The target is the enzyme peptide methionine sulfoxide reductase MsrA from Methanogenium, which repairs oxidised methionine in proteins. The binder is a nanobody, numbered sequentially along the chain shown. Every structure and outcome here is computed, not measured, so experiments could tell a different story.

Target sequence: METNAGTEEMEICQITLAGGCFREIEAGLRKIPGILATVVGYTGGGEENPDYIRVSTGETGHVEAVRIAYDPTVIPLSDILDRFFCLYDPTVKEPETGSEGSQYRSAVFCHTEEDCRTTRAFIHAEEKSGNYCGPIVTEVRTAATFWPAEDCHQQYYEKMANRYRKPLF

Starting design: EVQLVESGGGLVQPGGSLRLSCAASGYTVSSYSNGWYRQAPGKGREFVAAIRRSGSTIYADSVKGRFTISRDNSKNTVYLQMNSLRAEDTAVYYCAAFELRGGLTQYWGQGTQVTVSS

Modelled complex:
Amino acid sequence: METNAGTEEMEICQITLAGGCFREIEAGLRKIPGILATVVGYTGGGEENPDYIRVSTGETGHVEAVRIAYDPTVIPLSDILDRFFCLYDPTVKEPETGSEGSQYRSAVFCHTEEDCRTTRAFIHAEEKSGNYCGPIVTEVRTAATFWPAEDCHQQYYEKMANRYRKPLF
Amino acid sequence: EVQLVESGGGLVQPGGSLRLSCAASGYTVSSYSNGWYRQAPGKGREFVAAIRRSGSTIYADSVKGRFTISRDNSKNTVYLQMNSLRAEDTAVYYCAAFELRGGLTQYWGQGTQVTVSS
């Protein structure tokens, strides 16, 4: 992380979230105040230079994920997690796909040890809340190599909304 | 080397307007998310506004409807139009740029003073 000499140290943080279709997760988080940038991609598996078709086979070990840059003084990680867990059902185990698992498997990829502690504490509290019909199946993992997805996937719903706002005639 | 240079600050009466500029060099503003932060005396740095690579914008609740972030790619410059200024908008305003695709990278300007006083 590079900062200019004329400012106090500012800690912009990152977290990588997988909860099914990365287009939908990005759309649900991207405009929240404090979230400064998003990129959708593939992570968690061993295959290098994956693309959507390869990941969809279930043979790469990768999941669809959204990497997020955020300002923790505007929105803490726990609030991001609260919003994230509202975007999908975290108690549903994805059906097996291929030898390495579904691209839609859920996980939180921690970039620091504090991310992992916060995430595990959040999940524990959510399971004790009584609001879920079963245990939360979302994995808590250390961040791995992140492979940005093809440009057509980035900000998909924003791009779609802009096209539909124009007159069709 | 990436550099961000703010300008356009000054003294203005309540209800007035200012336009801040952030001239960028060493990168193309359309390739990064860009933002404005402010820091009042004795307070922490506060998010004001951001414009993402896509052009979508985010605003802090305290400035919604009064401030507008924009960019001019031909001048490699990000702007903050501040209207209906209030005493609580008094702060040093910092320009920032964020890139995430190759991992998190951030850059900050030196700041420009905005003072709203009657």

How does the starting design sit? Its third loop, CDR3, lies over a largely greasy patch. There the binder's Leu100 rests on the target's Ala37, Thr38, Val39, Arg67, Ile68 and Ala69, while Phe98 covers Ile12 and Leu36, and Leu104 reaches Ile12, Cys13 and Gln14. Binder Arg101 pairs with the target's Asp151. CDR2 sits beside the target's Arg30 to Pro33 stretch, and the framework adds contacts such as Tyr37 with Asp71.

## Arg52Tyr

Arg52, in CDR2, hydrogen-bonds to the backbone of the target's Arg30 and Ile35, but its positive charge lies close to that of Arg30. After Arg52Tyr, how well is this binder predicted to bind?

Result: Probably better than before. Tyr52 now rests on the target's Pro33, Gly34 and Ile35 and hydrogen-bonds to the backbone of Gly34. A likely reason is that the swap removes a charge clash and offers an aromatic ring to a proline. Tyr52 is carried forward into the working design.

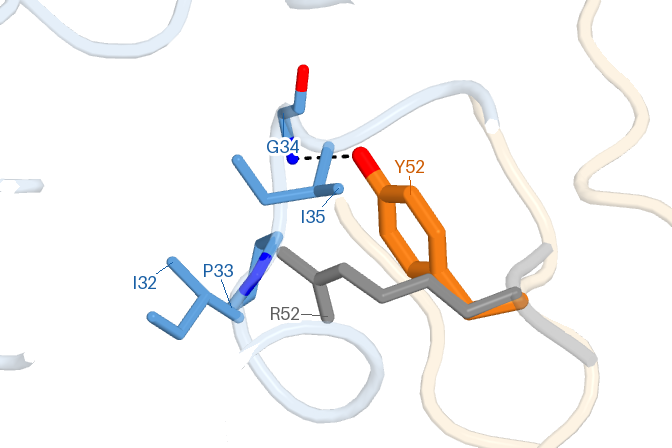
Arg52Tyr, with the old side chain in gray, the new one in orange and the target's Ile32, Pro33, Gly34 and Ile35 in blue. These views use one predicted model apiece and draw its polar contacts as dashes; the discussion ignores those that don't recur across predictions.

## Phe98Leu/Leu104Arg/Gln106Glu

All three swaps fall in CDR3. In the working design, Phe98 covers the target's Ile12 and Leu36, Leu104 touches Ile12 and Gln14, and Gln106 lies on Glu9 and Met10, with a hydrogen bond to the Met10 backbone. Would these swaps leave the binder binding the target any differently?

Result: Yes, far more weakly, by prediction. The model finds no placement it can trust, so there are no new contacts to read. Putting charges at 104 and 106, beside greasy residues, may contribute, but the three swaps can't be separated. The working design stays.

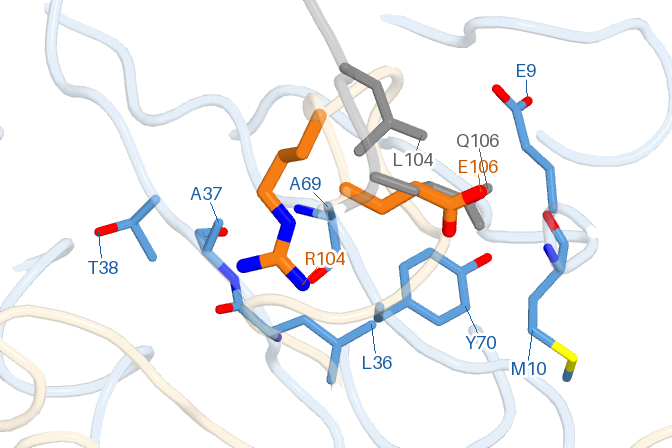
Leu104Arg and Gln106Glu modelled onto the earlier pose, near the target's Glu9, Met10, Leu36 and Ala37.

## Tyr52Trp/Phe98Lys/Leu100Glu

Tyr52 holds the target's Pro33 to Ile35 stretch, Phe98 covers Ile12 and Leu36, and Leu100 spans Ala37 to Val39 and Arg67 to Ala69. Do a larger ring at 52 and charges at 98 and 100 strengthen or weaken the predicted complex?

Result: They weaken it greatly. The binder loses any dependable position on the target. Two charges facing a mostly greasy patch are a plausible cause, though this design can't say which swap matters most. None is kept.

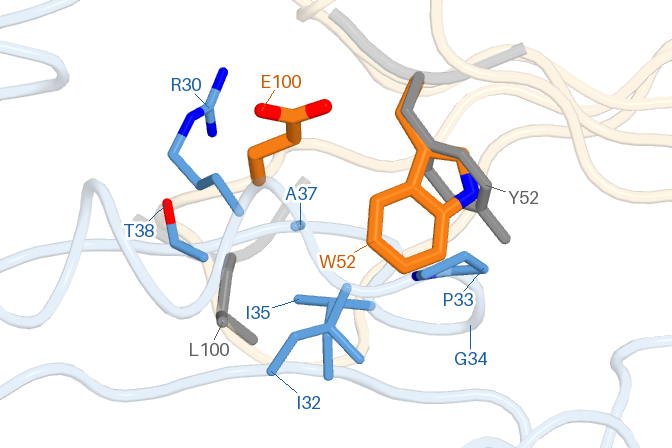
Tyr52Trp and Leu100Glu modelled onto the earlier pose, near the target's Arg30, Pro33, Ala37 and Thr38.

## Ser31Asp/Phe98Glu/Arg101Ser

Ser31, in CDR1, only grazes the target's Arg30. Phe98 covers Ile12 and Leu36, and Arg101 rests on Pro148 and pairs with Asp151. After these swaps, how well is the binder expected to bind?

Result: Probably far less well than before. No reliable pose emerges. Glu98 would bring a charge to a greasy contact, and Ser101 can't replace the lost charge pair; either could hurt, and the design doesn't isolate them. The working design is unchanged.

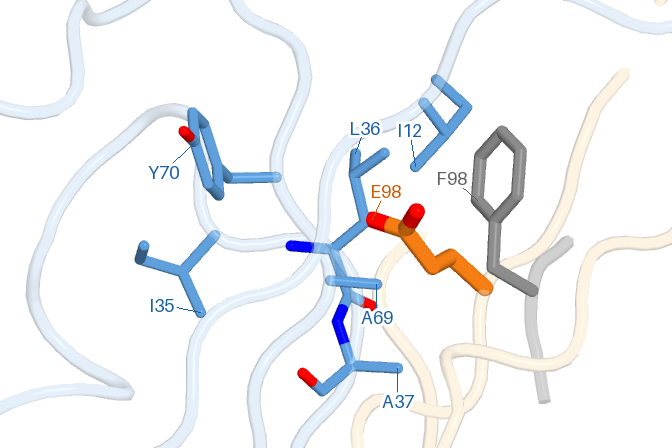
Phe98Glu modelled onto the earlier pose, near the target's Ile12, Leu36, Ala37 and Ala69.

## Arg53Lys/Leu100Lys/Arg101Pro

Arg53, in CDR2, pairs with the target's Glu158 while lying close to the like-charged Arg30. Leu100 fills the greasy patch, and Arg101 pairs with Asp151. Would these swaps leave the binder binding any differently from the working design?

Result: Yes, much more weakly, the model predicts. The interface can't be placed with confidence. Lys53 keeps its predecessor's charge, so suspicion falls more naturally on Lys100, charged and near the target's Arg67, or on Pro101, which gives up a charge. That remains an inference, and the swaps are dropped.

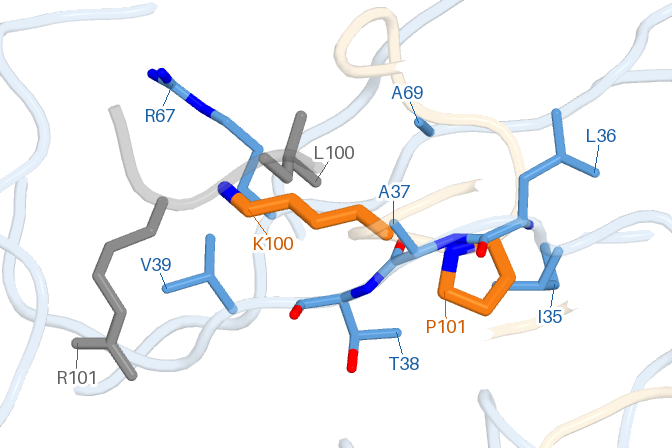
Leu100Lys and Arg101Pro modelled onto the earlier pose, near the target's Leu36, Ala37, Val39 and Arg67.

## Arg53Glu/Phe98Tyr/Leu104Asn

Here Arg53, the partner of the target's Glu158, reverses its charge. Phe98, on Ile12 and Leu36, gains a hydroxyl, and Leu104, on Ile12 and Gln14, becomes polar. Does the trio strengthen or weaken the predicted complex?

Result: It weakens it severely. Again the model settles on no binding pose. Glu53 would face Glu158 with a like charge, and Asn104 would be less suited to Ile12, but the blame can't be divided. The working design stands.

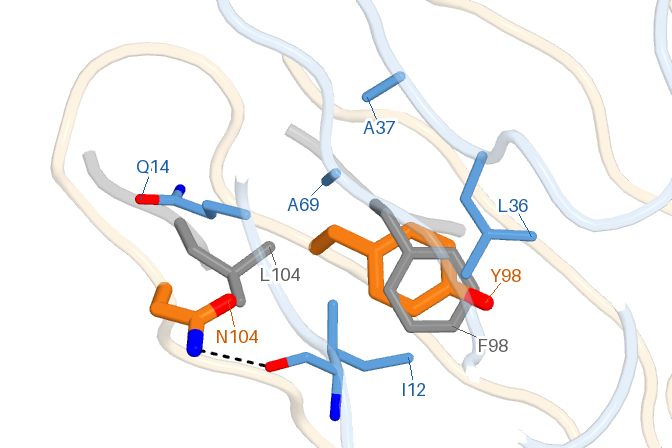
Phe98Tyr and Leu104Asn, near the target's Ile12, Gln14, Leu36 and Ala69.

## Arg53Pro

Now position 53 changes alone. Arg53 pairs with the target's Glu158 and also lies against Arg30, a like charge. After Arg53Pro, how well is this binder predicted to bind?

Result: Probably about as well as before. Pro53 makes no lasting contact with the target. Perhaps losing the attraction to Glu158 is offset by losing the repulsion from Arg30. With no clear gain, Arg53 stays in the working design.

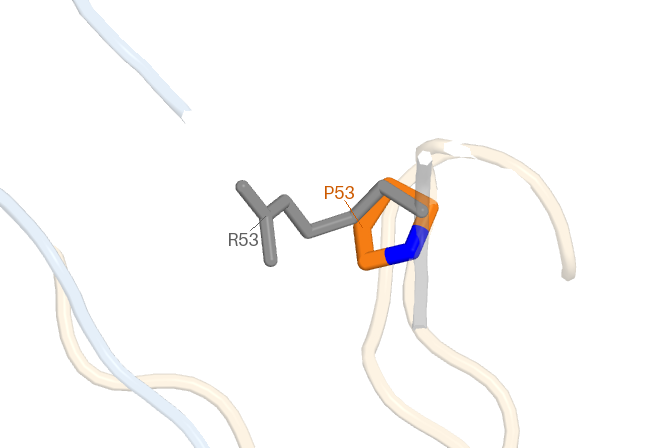
Arg53Pro, with no target residue close enough to be drawn.

## Phe98Glu/Arg101Asn/Leu104Phe

Phe98 covers the target's Ile12 and Leu36, Arg101 pairs with Asp151, and Leu104 touches Ile12 and Gln14. One swap adds a charge, one removes a charge, and one exchanges a greasy side chain for a bigger one. Would the binder bind any differently?

Result: Yes, far more weakly, according to the model. No trustworthy pose remains. A charge at 98 is again a reasonable suspect, but it arrives with company, so the evidence is only suggestive. Nothing is carried forward.

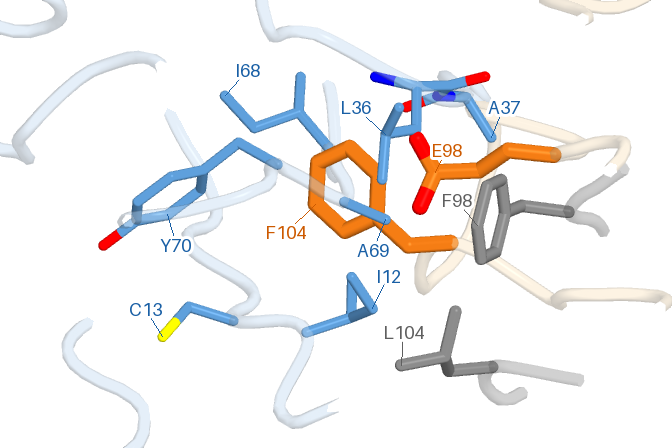
Phe98Glu and Leu104Phe modelled onto the earlier pose, near the target's Ile12, Cys13, Leu36 and Ala69.

## Phe98Trp

What if position 98 stays aromatic but grows? Phe98 rests on the target's Ile12 and Leu36. Does Phe98Trp strengthen or weaken the predicted complex?

Result: It weakens it. Trp98 keeps both contacts and even adds a hydrogen bond to the Leu36 backbone, yet the whole pose shifts. Binder Phe47 leaves Val74 and Ile58 leaves Pro33, while Arg45 gains a charge pair with Asp71. The larger ring may simply crowd the fit. Phe98 stays.

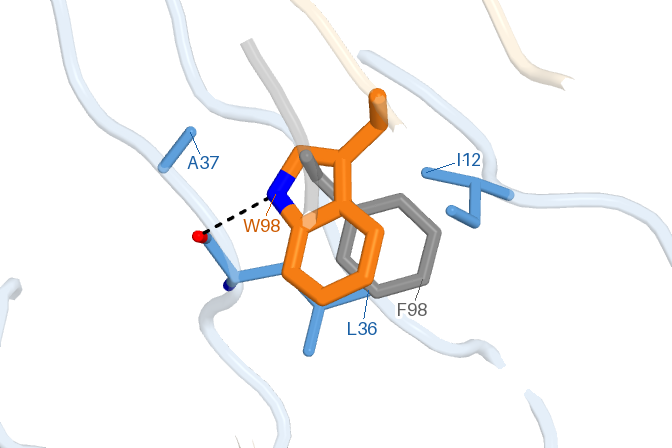
Phe98Trp, near the target's Ile12, Leu36 and Ala37.

## Phe98Val

And if position 98 shrinks instead, staying greasy? After Phe98Val, how well is the binder expected to bind to the same Ile12 and Leu36?

Result: Probably less well than before. Val98 only grazes the target's Leu36 and Ala69, and Gln106 loses its hydrogen bond to the Met10 backbone. The smaller side chain probably leaves the spot underfilled. Phe98 remains.

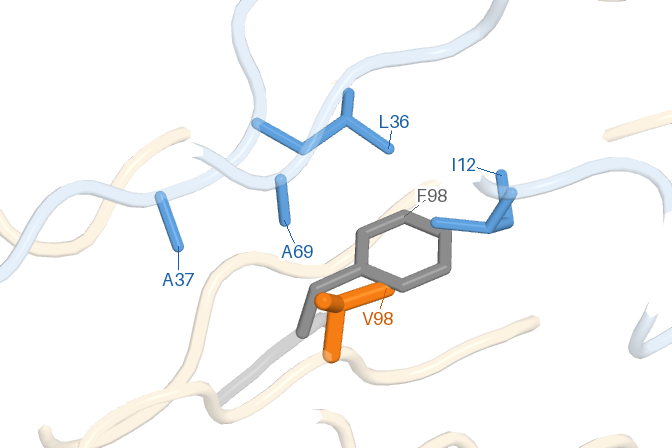
Phe98Val, near the target's Ile12, Leu36, Ala37 and Ala69.

## Tyr52Ser

Tyr52 rests on the target's Pro33, Gly34 and Ile35 and hydrogen-bonds to the Gly34 backbone. Would Tyr52Ser, which keeps a hydroxyl but removes the ring, leave the binder binding any differently?

Result: Yes, more weakly, by prediction. Ser52 makes only a glancing contact with the target's Arg30, and the charge pair between binder Arg101 and Asp151 also disappears. The likely loss is the ring's surface. Tyr52 is retained.

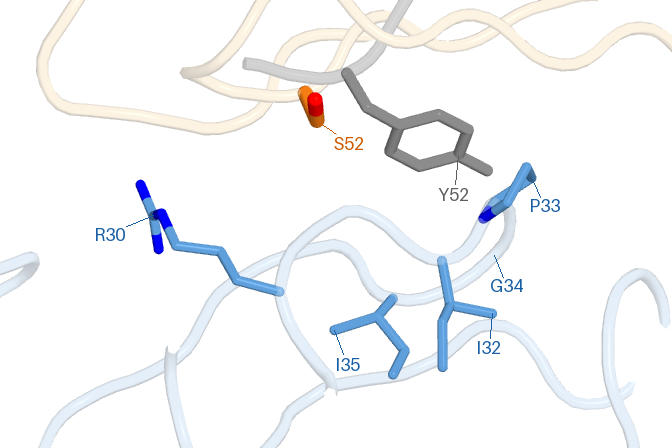
Tyr52Ser, near the target's Arg30, Pro33, Gly34 and Ile35.

## Ser31Thr/Tyr52Arg/Gln106Glu

Ser31 brushes the target's Arg30, Tyr52 covers Pro33 to Ile35, and Gln106 lies on Glu9 and Met10. Tyr52Arg restores the starting residue. Do these swaps strengthen or weaken the predicted complex?

Result: They weaken it drastically. The model can't fix the binder in place. Arg52 alone is an unlikely culprit, since the starting design carries it and still has a pose. Glu106, a like charge beside the target's Glu9, may matter more, but this design doesn't prove it. The working design stays.

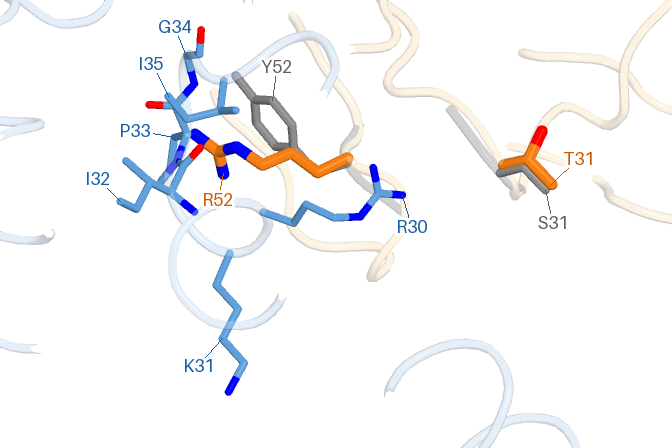
Ser31Thr and Tyr52Arg modelled onto the earlier pose, near the target's Arg30, Lys31, Pro33 and Gly34.

## Gln106Lys

Position 106 now changes by itself. Gln106 touches the target's Glu9 and Met10 and hydrogen-bonds to the Met10 backbone. After Gln106Lys, how well is this binder predicted to bind?

Result: Probably far less well than before. A single swap is enough to cost the model its confident pose. Lysine's charge may sit poorly beside Met10 and Ile12, although Glu9 might have been expected to welcome it, so the contacts don't fully explain so large a drop. Gln106 stays.

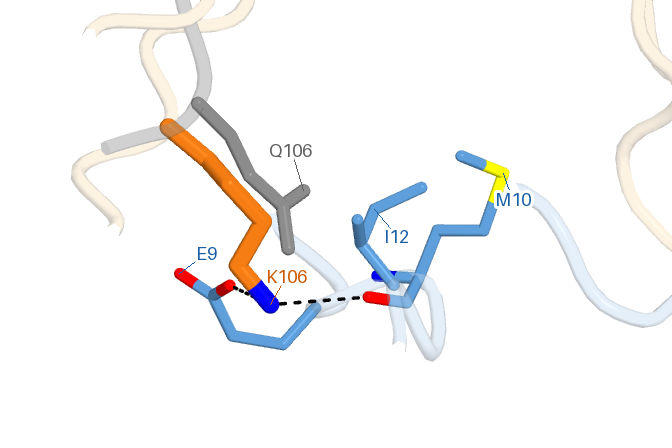
Gln106Lys, near the target's Glu9, Met10 and Ile12.

## Tyr52Phe/Ser54Ala/Gln106Val

Each swap trades a polar group for a greasier one. Tyr52 holds Pro33 to Ile35, Ser54 has no lasting contact, and Gln106 touches Glu9 and Met10. Would the binder bind the target any differently?

Result: Yes, more strongly, the model predicts. Phe52 now lies on the target's Arg30 and Leu36, Ala54 on Gln155 and Glu158, and Val106 on Ile12. Arg53 now pairs with Asp151, while Arg101 gives up that pairing. Greasier side chains plausibly suit this surface, but the credit is shared. All three swaps are carried forward.

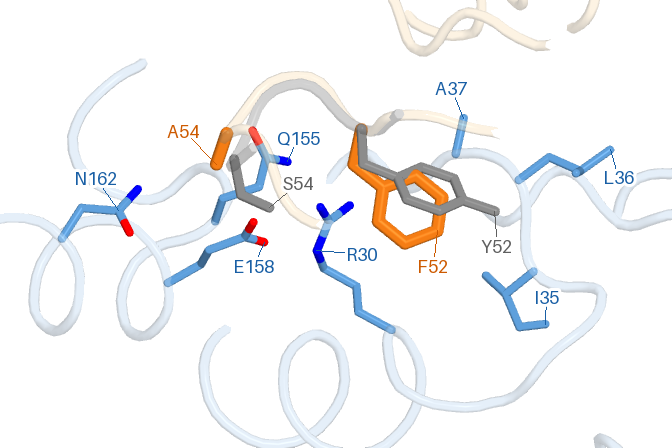
Tyr52Phe and Ser54Ala, near the target's Arg30, Leu36, Gln155 and Glu158.

## Phe52Val

Does position 52 need a ring, or just grease? Phe52 touches the target's Arg30 and Leu36. Does Phe52Val strengthen or weaken the predicted complex?

Result: It weakens it. Val52 keeps Arg30 but loses Leu36. Ile58 regains Pro33, while Ser56 loses its backbone hydrogen bond to Glu158. The smaller side chain probably reaches too little of the surface. Phe52 stays.

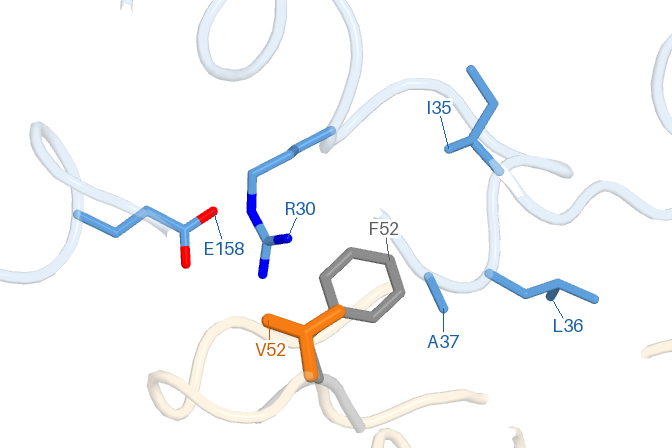
Phe52Val, near the target's Arg30, Ile35, Leu36 and Glu158.

## Arg53Pro, revisited

The same swap returns in a changed setting: Arg53 now pairs with the target's Asp151 rather than Glu158. After Arg53Pro, how well is the binder predicted to bind this time?

Result: Probably far better than before. Pro53 merely skims the target's Gln155, and Ile58 gains Lys31. These contacts don't account for so large a gain. Proline's stiffness may help hold the loop in a favorable shape, but that is a guess. Pro53 joins the working design.

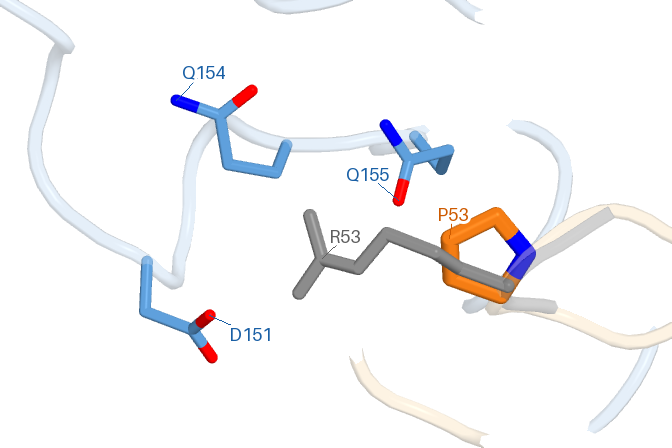
Arg53Pro, near the target's Asp151, Gln154 and Gln155.

## What this target wants

The last working design is also the best overall, and is predicted to bind far more strongly than the start. It carries Arg52Phe/Arg53Pro/Ser54Ala/Gln106Val.

Final design: EVQLVESGGGLVQPGGSLRLSCAASGYTVSSYSNGWYRQAPGKGREFVAAIFPAGSTIYADSVKGRFTISRDNSKNTVYLQMNSLRAEDTAVYYCAAFELRGGLTVYWGQGTQVTVSS

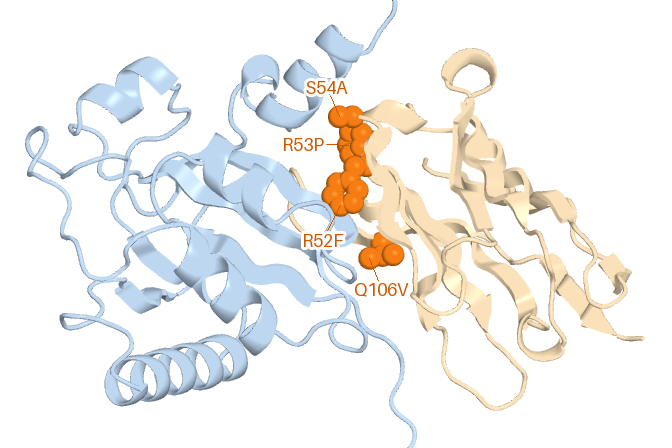
The whole final complex, with the target in pale blue, the binder in pale orange and the side chains that differ from the start as orange spheres.

So what do the predictions favor? In CDR3, a greasy core: Leu100 over Ala37 to Val39 and Arg67 to Ala69, Leu104 on Ile12 to Gln14, and Phe98 on Leu36. At 98, phenylalanine looks the right size, since tryptophan and valine each weaken the predicted complex on their own. Charges at 98, 100 and 104 appear only in failed combinations, so avoiding them is sensible but not proven.

At 52, an aromatic ring is favored; serine and valine each fall short alone. At 106, lysine is best avoided, glutamate is suspect, and valine is acceptable within a successful trio. Small Ala54 fits beside Glu158, though its own share of the gain is unknown. Nearby, the backbone of the binder's Gly55 and Ser56 also hydrogen-bonds to Glu158.

Position 53 teaches caution: the same proline is neutral in one setting and strongly favorable in another. A swap's value depends on its surroundings, so one that does nothing early may deserve a second try.